# Side-chain swaps in a nanobody against malonate decarboxylase holo-ACP synthase

The target is malonate decarboxylase holo-[acyl-carrier-protein] synthase from Pseudomonadota. Its site consists mainly of helices and loops, with nonpolar patches beside acidic side chains.

Target sequence: MAPLRRHQLARLSTSGWAAVLGRPWDEQARECLAHWASHQLPLVVTRQPADSAASERLALGLPAPARWDKRRLALQVPHAAVLGLDEFPRLADVHDLLPPPAQGAISELLGRLDEGHATARVFGSYGWQAISGLDHVHAASDLDLSVTVEGVAHADAVARALASFESPRLRLDGELLFNDGSAVAWREWSEWRAGRSRAVLVKRLDGVCLQRDATWCERAEMTELGA

Starting nanobody: QLQLVESGGGLVQAGGSMRLSCAASGTSSIFWMGWHRQAPGKQRELVAKINGESPKYDDSVKGRFTISRDNTKNTVYLQMNSLKVEDTAVYYCAATANVFSRETYWGQGTQVTVSS

Predicted starting complex, target first:
């Protein structure tokens, strides 16, 4: 059984989709879900409510494209409905989708991240547009990166690389993802590490918390699917 | 799996215009859909591709060619204006399935000939 993390992609079985479509939905939501089912598109693993393990259900989200008013649909499915878990696309894979004026700066950033042994993946509107082929991106859309990091020094180096990105057409946002599945917004990480902020918000599969200690401590704990 | 059905092509005088179209059918989602061309003795090269309303063009056709997509169908159009003799090639519709598998499907190609 693979470890579960927020911001993974979940693929549902045919019977899983049939069960989802059999629930009460308004017409717009039903149309969007039917499209997802017919094209075998994934859902995103969201924060799991406290009762998820006891109920053996997985909380999932669907951020709809502009066609369905960018609604965020929330649903829960039994663990048995999930065929598998995948990751959001790598930044290199969506490079050509980004605004042309930003593409050179993104190529430079990719080089710095590669030299630093950091993998960046794209979630948010650009990630979903690459996945679905539908319009999720609008003129004010940020580029949301999830960048894996291995401890404090690596997180600092990655945050510095992200901070060096400049483009008039694209704002860089996103999070640092630690080995224990904890995620921290990279700007908040930088502020906390510099002493300009007393605490940093840590996002985990089971919730959010504030870390007020000056010393970062990774937990070895991971939440398994069905645990 | 995808099937691609293309139309258009033929003979046109330099400075003229031509429109190609391509429809994809199947259950796969599409990451990129568009056109490549292959001139005699040259390698096949990208002309234009589109995802949603986000196009990408080869530098040699910018400002002259416009790619567009029917929002409700997997159909793309390539409007080719101010055609040059150098645009003479076989034009292939291409679709790259979903961003993860990157499998590419090709049409049979259509000849575009630009005469001086």
């Amino acid at each position: 059984m693979a470890p579960l993390r927020r911001h993974q992609l979940a693929r549902l079985s045919t019977s899983g989709w049939a069960a989802v479509l059999g629930r009460p939905w308004d017409e717009q939501a039903r149309e969007c879900l039917a499209h997802w089912a017919s094209h075998q598109l994934p859902l995103v693993v969201t924060r799991q409510p406290a009762d998820s393990a006891a109920s053996e259900r997985l909380a999932l989200g669907l951020p709809a494209p502009a066609r369905w008013d960018k609604r965020r649909l929330a649903l829960q499915v039994p663990h048995a409905a999930v065929l598998g878990l995948d990751e959001f696309p790598r930044l290199a894979d969506v490079h050509d989708l980004l605004p042309p004026p930003a593409q050179g700066a993104i190529s430079e950033l990719l080089g710095r991240l590669d030299e630093g042994h950091a993998t960046a993946r794209v979630f948010g509107s650009y990630g979903w547009q690459a996945i679905s082929g539908l319009d999720h991106v609008h003129a004010a859309s940020d580029l949301d990166l999830s960048v894996t990091v291995e401890g404090v020094a690596h997180a600092d180096a990655v945050a510095r690389a992200l901070a060096s990105f400049e483009s008039p057409r694209l704002r860089l946002d996103g999070e640092l993802l630690f080995n224990d599945g904890s995620a921290v917004a990279w700007r908040e990480w930088s502020e906390w590490r510099a002493g300009r902020s007393r605490a940093v918000l840590v996002k985990r599969l089971d919730g959010v918390c504030l870390q007020r200690d000056a010393t970062w401590c990774e937990r070895a704990e991971m939440t398994e699917l069905g645990a | 799996q995808l099937q691609l059905v293309e139309s258009g092509g033929g003979l046109v005088q330099a400075g003229g215009s031509m429109r190609l179209s391509c429809a994809a059918s199947g259950t796969s989602s599409i990451f990129w859909m568009g056109w490549h061309r292959q001139a005699p003795g040259k390698q096949r090269e990208l002309v234009a591709k589109i995802n949603g309303e986000s196009p990408k063009y080869d530098d040699s056709v910018k400002g002259r060619f416009t790619i567009s997509r029917d929002n409700t169908k997997n159909t793309v159009y390539l409007q080719m204006n101010s055609l040059k003799v150098e645009d003479t090639a076989v034009y292939y519709c291409a679709a790259t399935a979903n961003v993860f598998s990157r499998e590419t499907y090709w049409g049979q190609g259509t000849q575009v000939t630009v005469s001086s």

Numbering is sequential along each chain and follows no antibody scheme. Initially, binder Phe31 and Trp32 (CDR1) and Val99 and Phe100 (CDR3) cover a surface including target Pro89, Leu97, Ala130 and Ile131. Binder Lys49 and Lys56 (CDR2) form salt bridges with target Asp96. All structures and binding effects, however plausible, are computed rather than measured. Each design is compared with the baseline, the best design so far.

## 1. Ser28 to Asp, Ile30 to Leu

This variant may well bind far less tightly than the baseline. Originally, binder Ser28 only grazes target His39, and binder Ile30 brushes target Gly133. The variant cannot be placed reliably, so contacts do not explain the loss. The starting design stays.

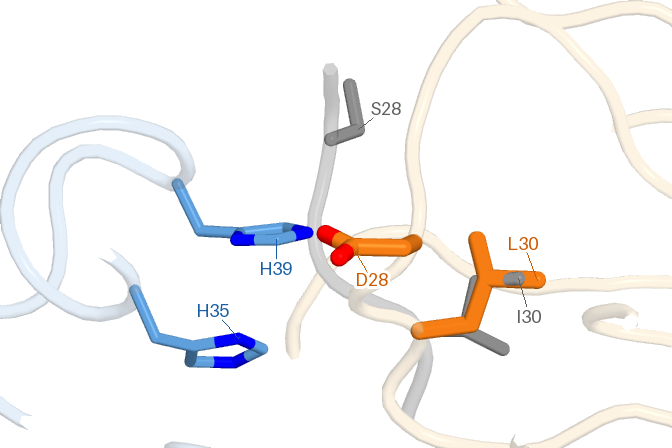
Ser28 to Asp and Ile30 to Leu on the baseline pose, with old side chains gray, new ones orange, and target His35 and His39 blue. Each close-up shows one of several predicted models, with close polar atoms joined by dashes; a bond that most other predictions lack is treated as absent in the text.

## 2. Ser29 to Val, Ile30 to Leu, Asn51 to Leu

Predicted affinity after these swaps is improved. Binder Leu30 rests against target His39 and makes a backbone-to-backbone hydrogen bond with target Gly133, while binder Val29 has no steady contact. Binder Leu51 gives up asparagine's hydrogen bonds to target Gln129 but still meets target Leu97. Binder Ser28 gains a hydrogen bond to His39. Better seating of CDR1 may outweigh the lost bonds, though no swap is isolated. All three carry forward.

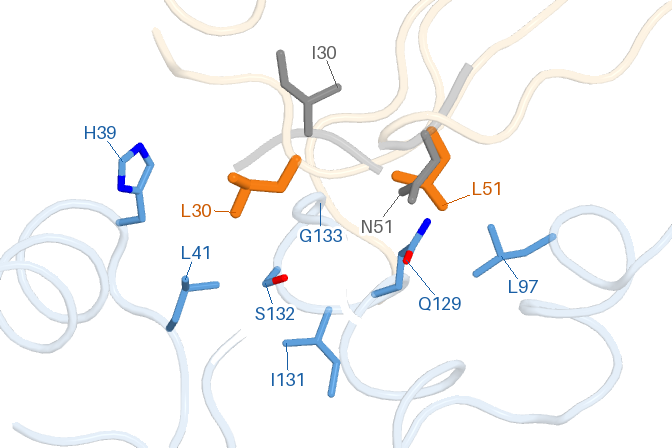
Asn51 to Leu and Ile30 to Leu, with target His39, Leu97, Gln129 and Gly133.

## 3. Ser54 to Thr, Pro55 to Thr

The pair is computed to be affinity-enhancing. Binder Thr54 keeps serine's hydrogen bond to target Gln129 and adds packing against target Leu97, plausibly through its extra methyl group. Binder position 55 has no lasting contact before or after, so any contribution is probably indirect. Both swaps join the baseline.

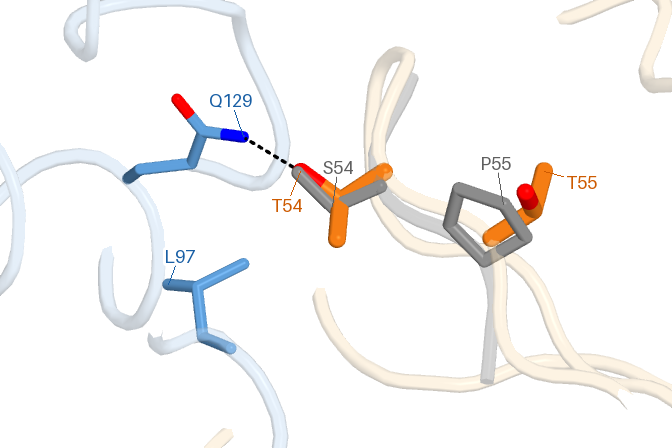
Ser54 to Thr and Pro55 to Thr, with target Leu97 and Gln129.

## 4. Leu30 to Ile, Leu51 to Phe

Introduced together, these swaps severely compromise modelled affinity. Binder Phe51 spreads onto target Gln129 and Ala130, but binder Ile30 loses the backbone bond to target Gly133, and binder Glu53 loses its bond to target Asp135. The bulky ring, or isoleucine's branching near the backbone, may displace the loops. Neither swap is kept.

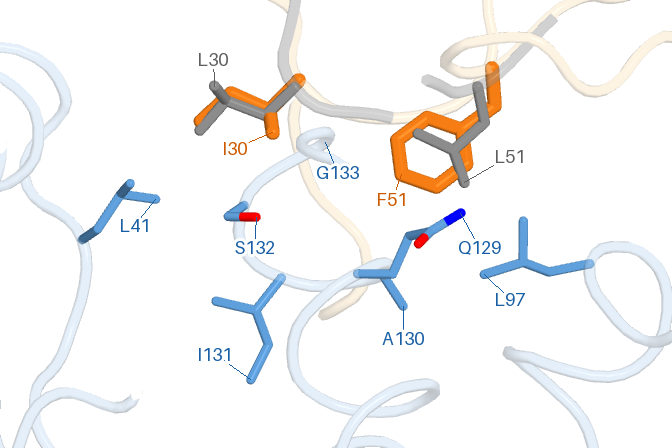
Leu51 to Phe and Leu30 to Ile, with target Leu97, Gln129, Ala130 and Gly133.

## 5. Glu53 to Arg, Thr54 to His

These swaps seem to diminish predicted affinity sharply. Binder Arg53 replaces a like-charge pairing with a salt bridge to target Asp135, yet loses the backbone hydrogen bond there. Binder His54 no longer bonds to target Gln129, nor binder Leu30 to target Gly133. Charge complementarity apparently does not repay those losses, and the baseline stands.

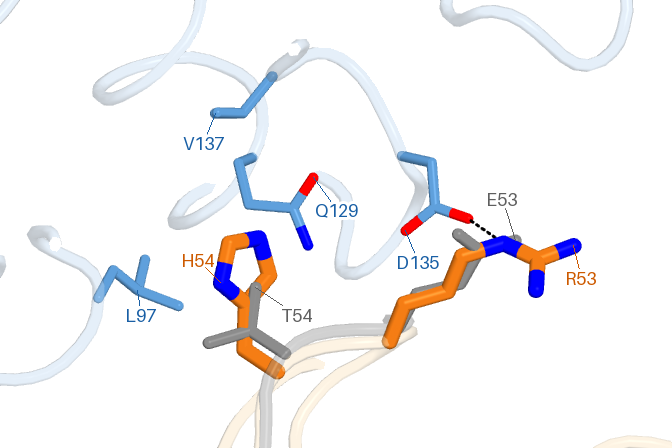
Glu53 to Arg and Thr54 to His, with target Leu97, Gln129 and Asp135.

## 6. Leu30 to Phe, Phe100 to Tyr

This variant is expected to bind much less tightly than the baseline. Binder Tyr100 hydrogen-bonds to the backbone of target Glu87 but leaves target Pro89 and Ile131. Binder Phe30 holds none of leucine's contacts with target His39, Ser132 and Gly133, suggesting that a ring fits poorly there. The pair is dropped.

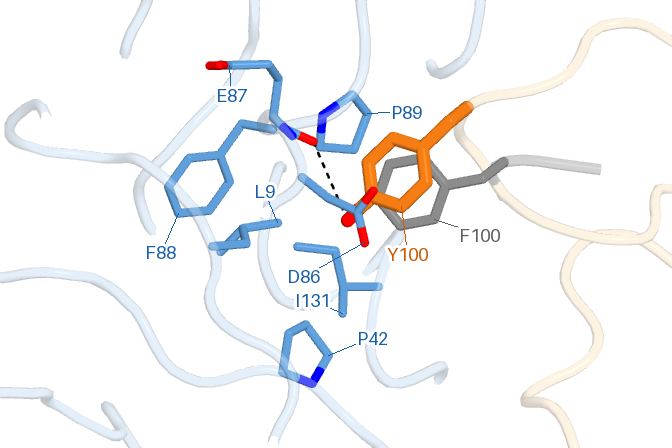
Phe100 to Tyr, with target Leu9, Glu87, Pro89 and Ile131.

## 7. Ser28 to Tyr, Thr54 to Tyr

Computed affinity after these swaps is greatly reduced. In the baseline, these small binder residues hydrogen-bond to target His39 and Gln129, respectively. Tyrosine holds its hydroxyl much farther out and may not fit, but no dependable structure is available to check this. The baseline is unchanged.

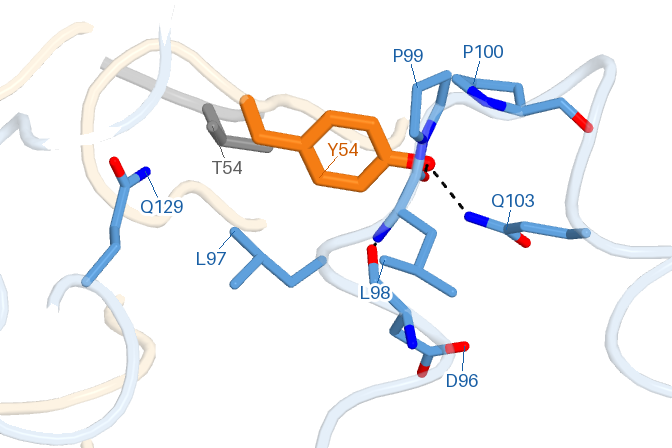
Thr54 to Tyr, with target Leu97, Gln103 and Gln129.

## 8. Ser28 to Asp, Phe100 to Tyr

The prediction for this pair is affinity-enhancing. Binder Asp28 retains the hydrogen bond to target His39 and now packs against it, as binder Leu30 ceases to. Binder Tyr100 stays on target Pro89 and trades packing on target Ile131 for a hydrogen bond to the backbone of target Glu87, presumably through its hydroxyl.

Both swaps carry forward. Each appears earlier in a large predicted loss (designs 1 and 6), so accompanying residues evidently matter.

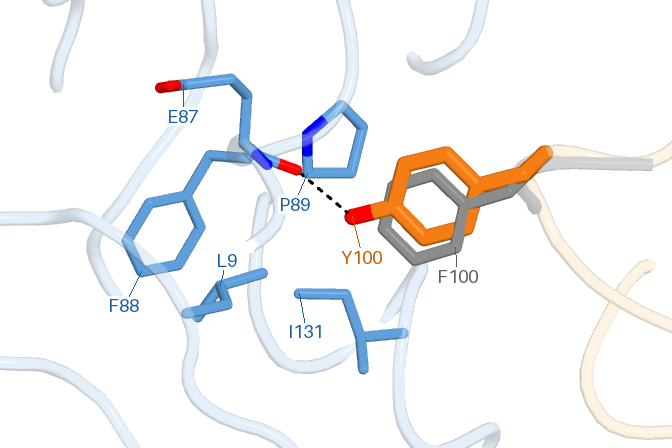
Phe100 to Tyr, with target Glu87, Pro89 and Ile131.

## 9. Asp28 to Glu, Leu30 to Ile, Thr54 to Val

Placed in the binder, these swaps leave predicted affinity badly compromised. The longer binder Glu28 disengages from target His39, and binder Ile30 only skims target Gly133. Binder Val54 still meets target Leu97 but lacks a hydroxyl for target Gln129. New packing by binder Val29 apparently cannot offset the missing hydrogen bonds. None of the swaps is retained.

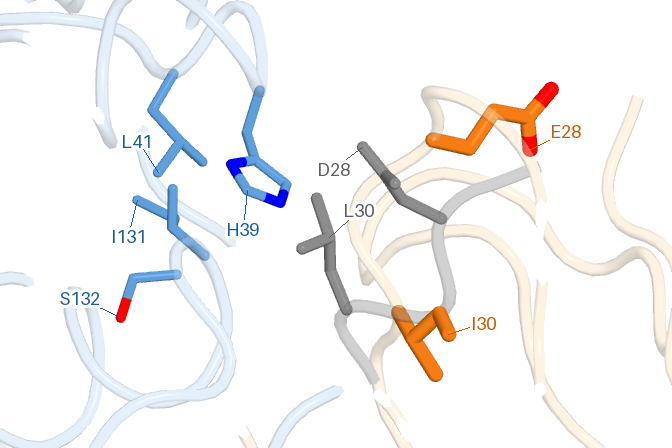
Leu30 to Ile and Asp28 to Glu, with target His39, Leu41 and Ser132.

## 10. Leu30 to Ile, Val99 to Ile

The pair appears to weaken modelled affinity greatly. In the baseline, binder Val99 nestles among target Pro89, Ala130 and Ile131. A larger residue might crowd that patch, and binder Ile30 may again miss target Gly133, but the variant's placement is uncertain. The baseline holds.

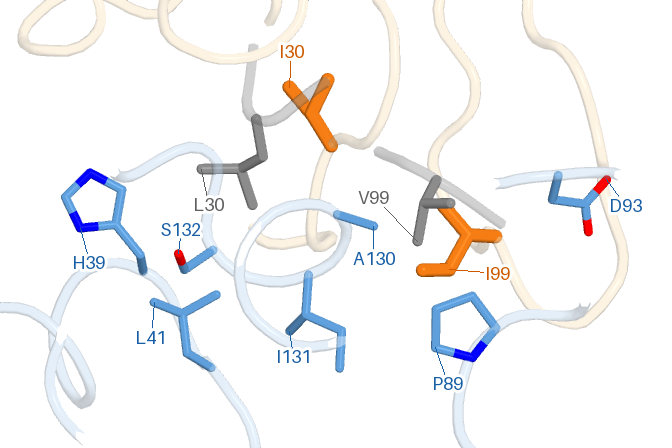
Val99 to Ile and Leu30 to Ile, with target His39, Pro89, Ala130 and Ile131.

## 11. Leu51 to Phe, Tyr100 to Met

This variant is predicted to bind far more weakly than the baseline. Binder Met100 loses tyrosine's bond to target Glu87 and its packing on target Pro89. Binder Phe51 again touches more surface while the backbone bonds to target Gly133 and Asp135 vanish. The echo of design 4 suggests that the ring pushes neighbouring residues away. Both swaps are discarded.

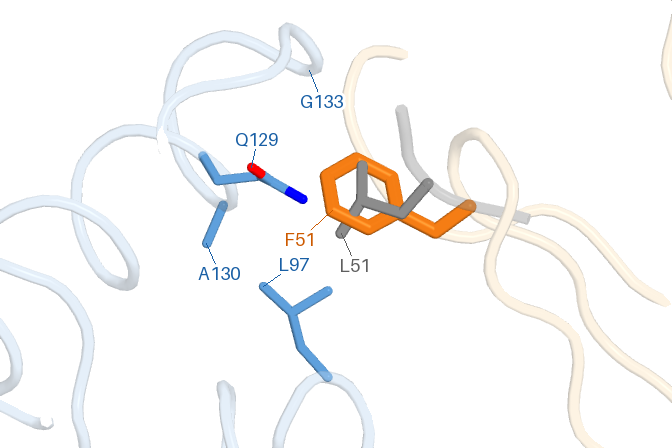
Leu51 to Phe, with target Leu97, Gln129, Ala130 and Gly133.

## 12. Leu30 to Ile, Tyr100 to Lys

Expected affinity after these swaps is much lower, and no trustworthy complex emerges. Binder Lys100 removes the ring that lies against target Pro89, while binder Ile30 may loosen the hold on target Ser132 and Gly133. Their effects cannot be separated, and neither is kept.

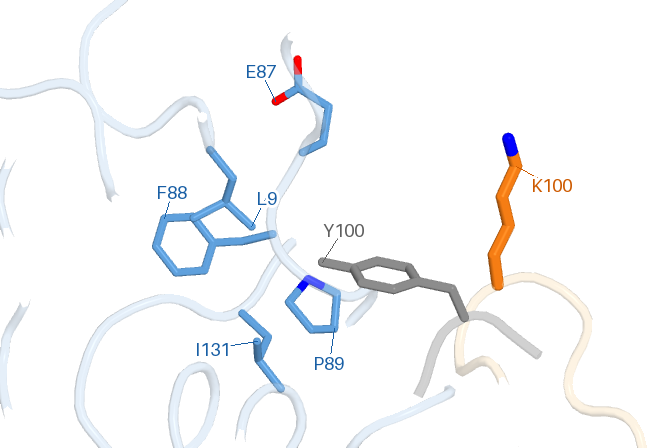
Tyr100 to Lys on the baseline pose, with target Glu87, Phe88 and Pro89.

## 13. Asp28 to Asn, Leu51 to Ala

The pair is modelled as strongly affinity-reducing. Binder Asn28 removes the charge beside target His39, and binder Ala51 is probably too short to reach target Leu97 as leucine does. Without a reliable bound structure, both explanations are tentative. The baseline remains.

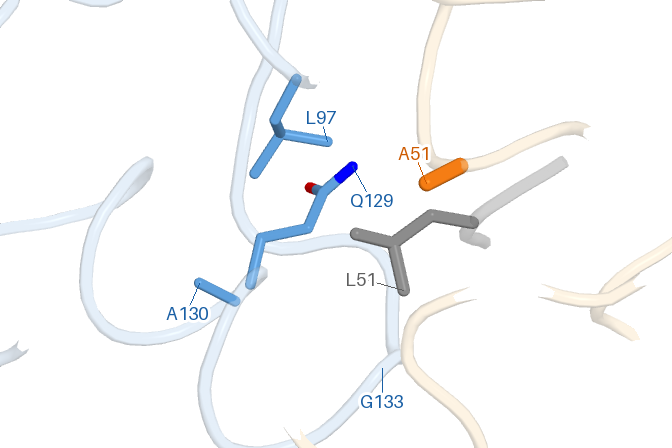
Leu51 to Ala, with target Leu97, Gln129 and Gly133.

## 14. Trp32 to Leu, Glu53 to His

Together, these swaps give a heavily compromised computed affinity. The binder gives up the broad ring covering target Asp96 and Leu97, along with the glutamate lying against target Asp135. Lost packing may outweigh any relief of charge repulsion, although the new contacts are unresolved. Neither swap carries forward.

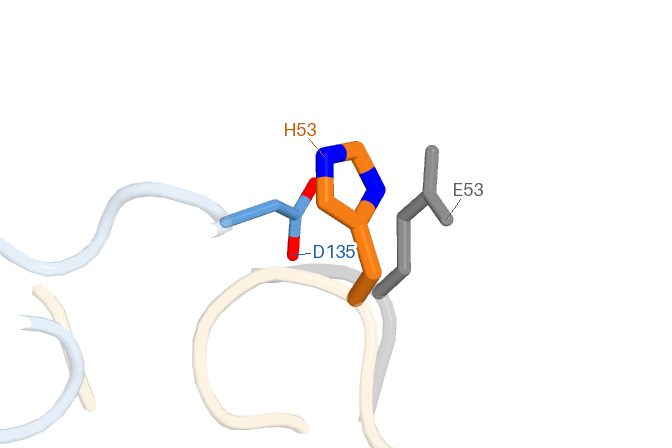
Glu53 to His on the baseline pose, with target Asp135.

## 15. Asp28 to Gln, Tyr100 to His

These swaps seem to cut predicted affinity steeply. Binder Gln28 is longer than the aspartate that engages target His39, and binder His100 may fall short of the target Glu87 backbone. No well-defined pose confirms either idea. The baseline is retained.

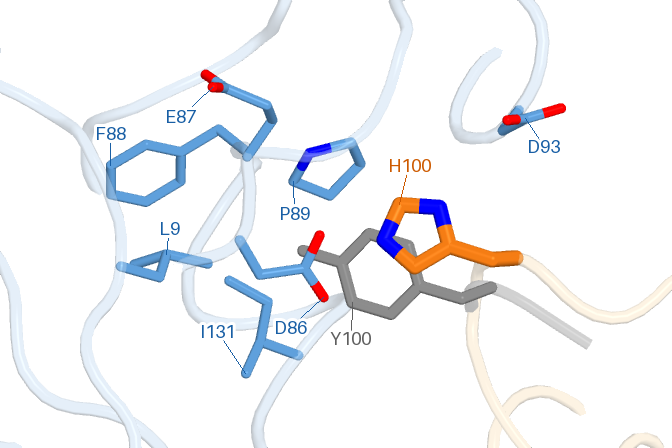
Tyr100 to His, with target Glu87, Phe88 and Pro89.

## 16. Lys49 to His, Leu51 to Phe

This variant is expected to bind far less tightly than the baseline. Binder His49, shorter than lysine and mostly neutral, is unlikely to preserve the salt bridge to target Asp96, and binder Phe51 adds bulk beside target Leu97. The bound geometry is too uncertain to apportion the loss. Both swaps are dropped.

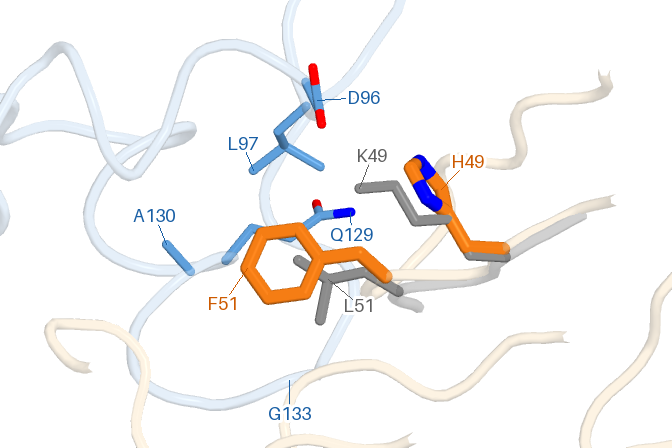
Leu51 to Phe and Lys49 to His on the baseline pose, with target Asp96, Leu97 and Gln129.

## The best design

Design 8 is best overall, with a confidently modelled interface and far better predicted binding than the start. It carries Ser28 to Asp, Ser29 to Val, Ile30 to Leu, Asn51 to Leu, Ser54 to Thr, Pro55 to Thr and Phe100 to Tyr.

Final sequence: QLQLVESGGGLVQAGGSMRLSCAASGTDVLFWMGWHRQAPGKQRELVAKILGETTKYDDSVKGRFTISRDNTKNTVYLQMNSLKVEDTAVYYCAATANVYSRETYWGQGTQVTVSS

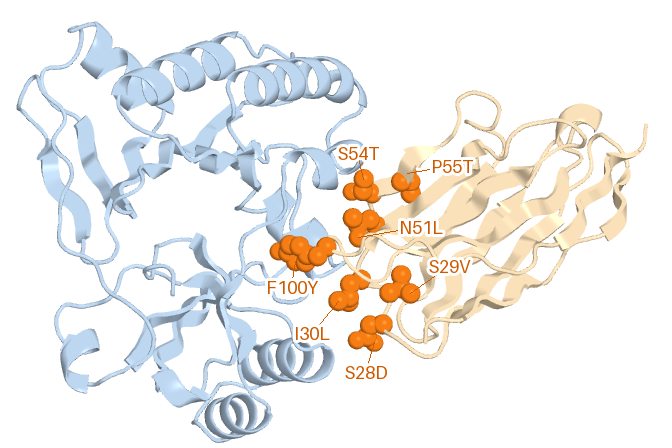
The final complex, with the target pale blue, the binder pale orange and side chains that differ from the start as orange spheres.

## What this target wants from a binder

The predictions favor closely fitted packing supported by hydrogen bonds, often involving backbone. Because swaps always come in groups, preferences at single positions are inferences.

In CDR1, they favor Asp28 against target His39, Leu30 along target Ser132 and Gly133, and aromatic residues at 31 and 32 over target Ala130 and Leu97. In CDR2, they favor lysines at 49 and 56 for target Asp96, a medium-sized aliphatic residue at 51 for target Leu97, a small hydroxyl-bearing residue at 54 for target Gln129, and a backbone bond from position 53 to target Asp135. In CDR3, compact Val99 and aromatic Tyr100 cover target Pro89, with the tyrosine also reaching the target Glu87 backbone.

The predictions disfavor designs that replace binder Leu30 with Ile or Phe, Leu51 with Phe or Ala, or Tyr100 with Met, Lys or His. They also disfavor extra packing or a new salt bridge gained at the cost of existing hydrogen bonds.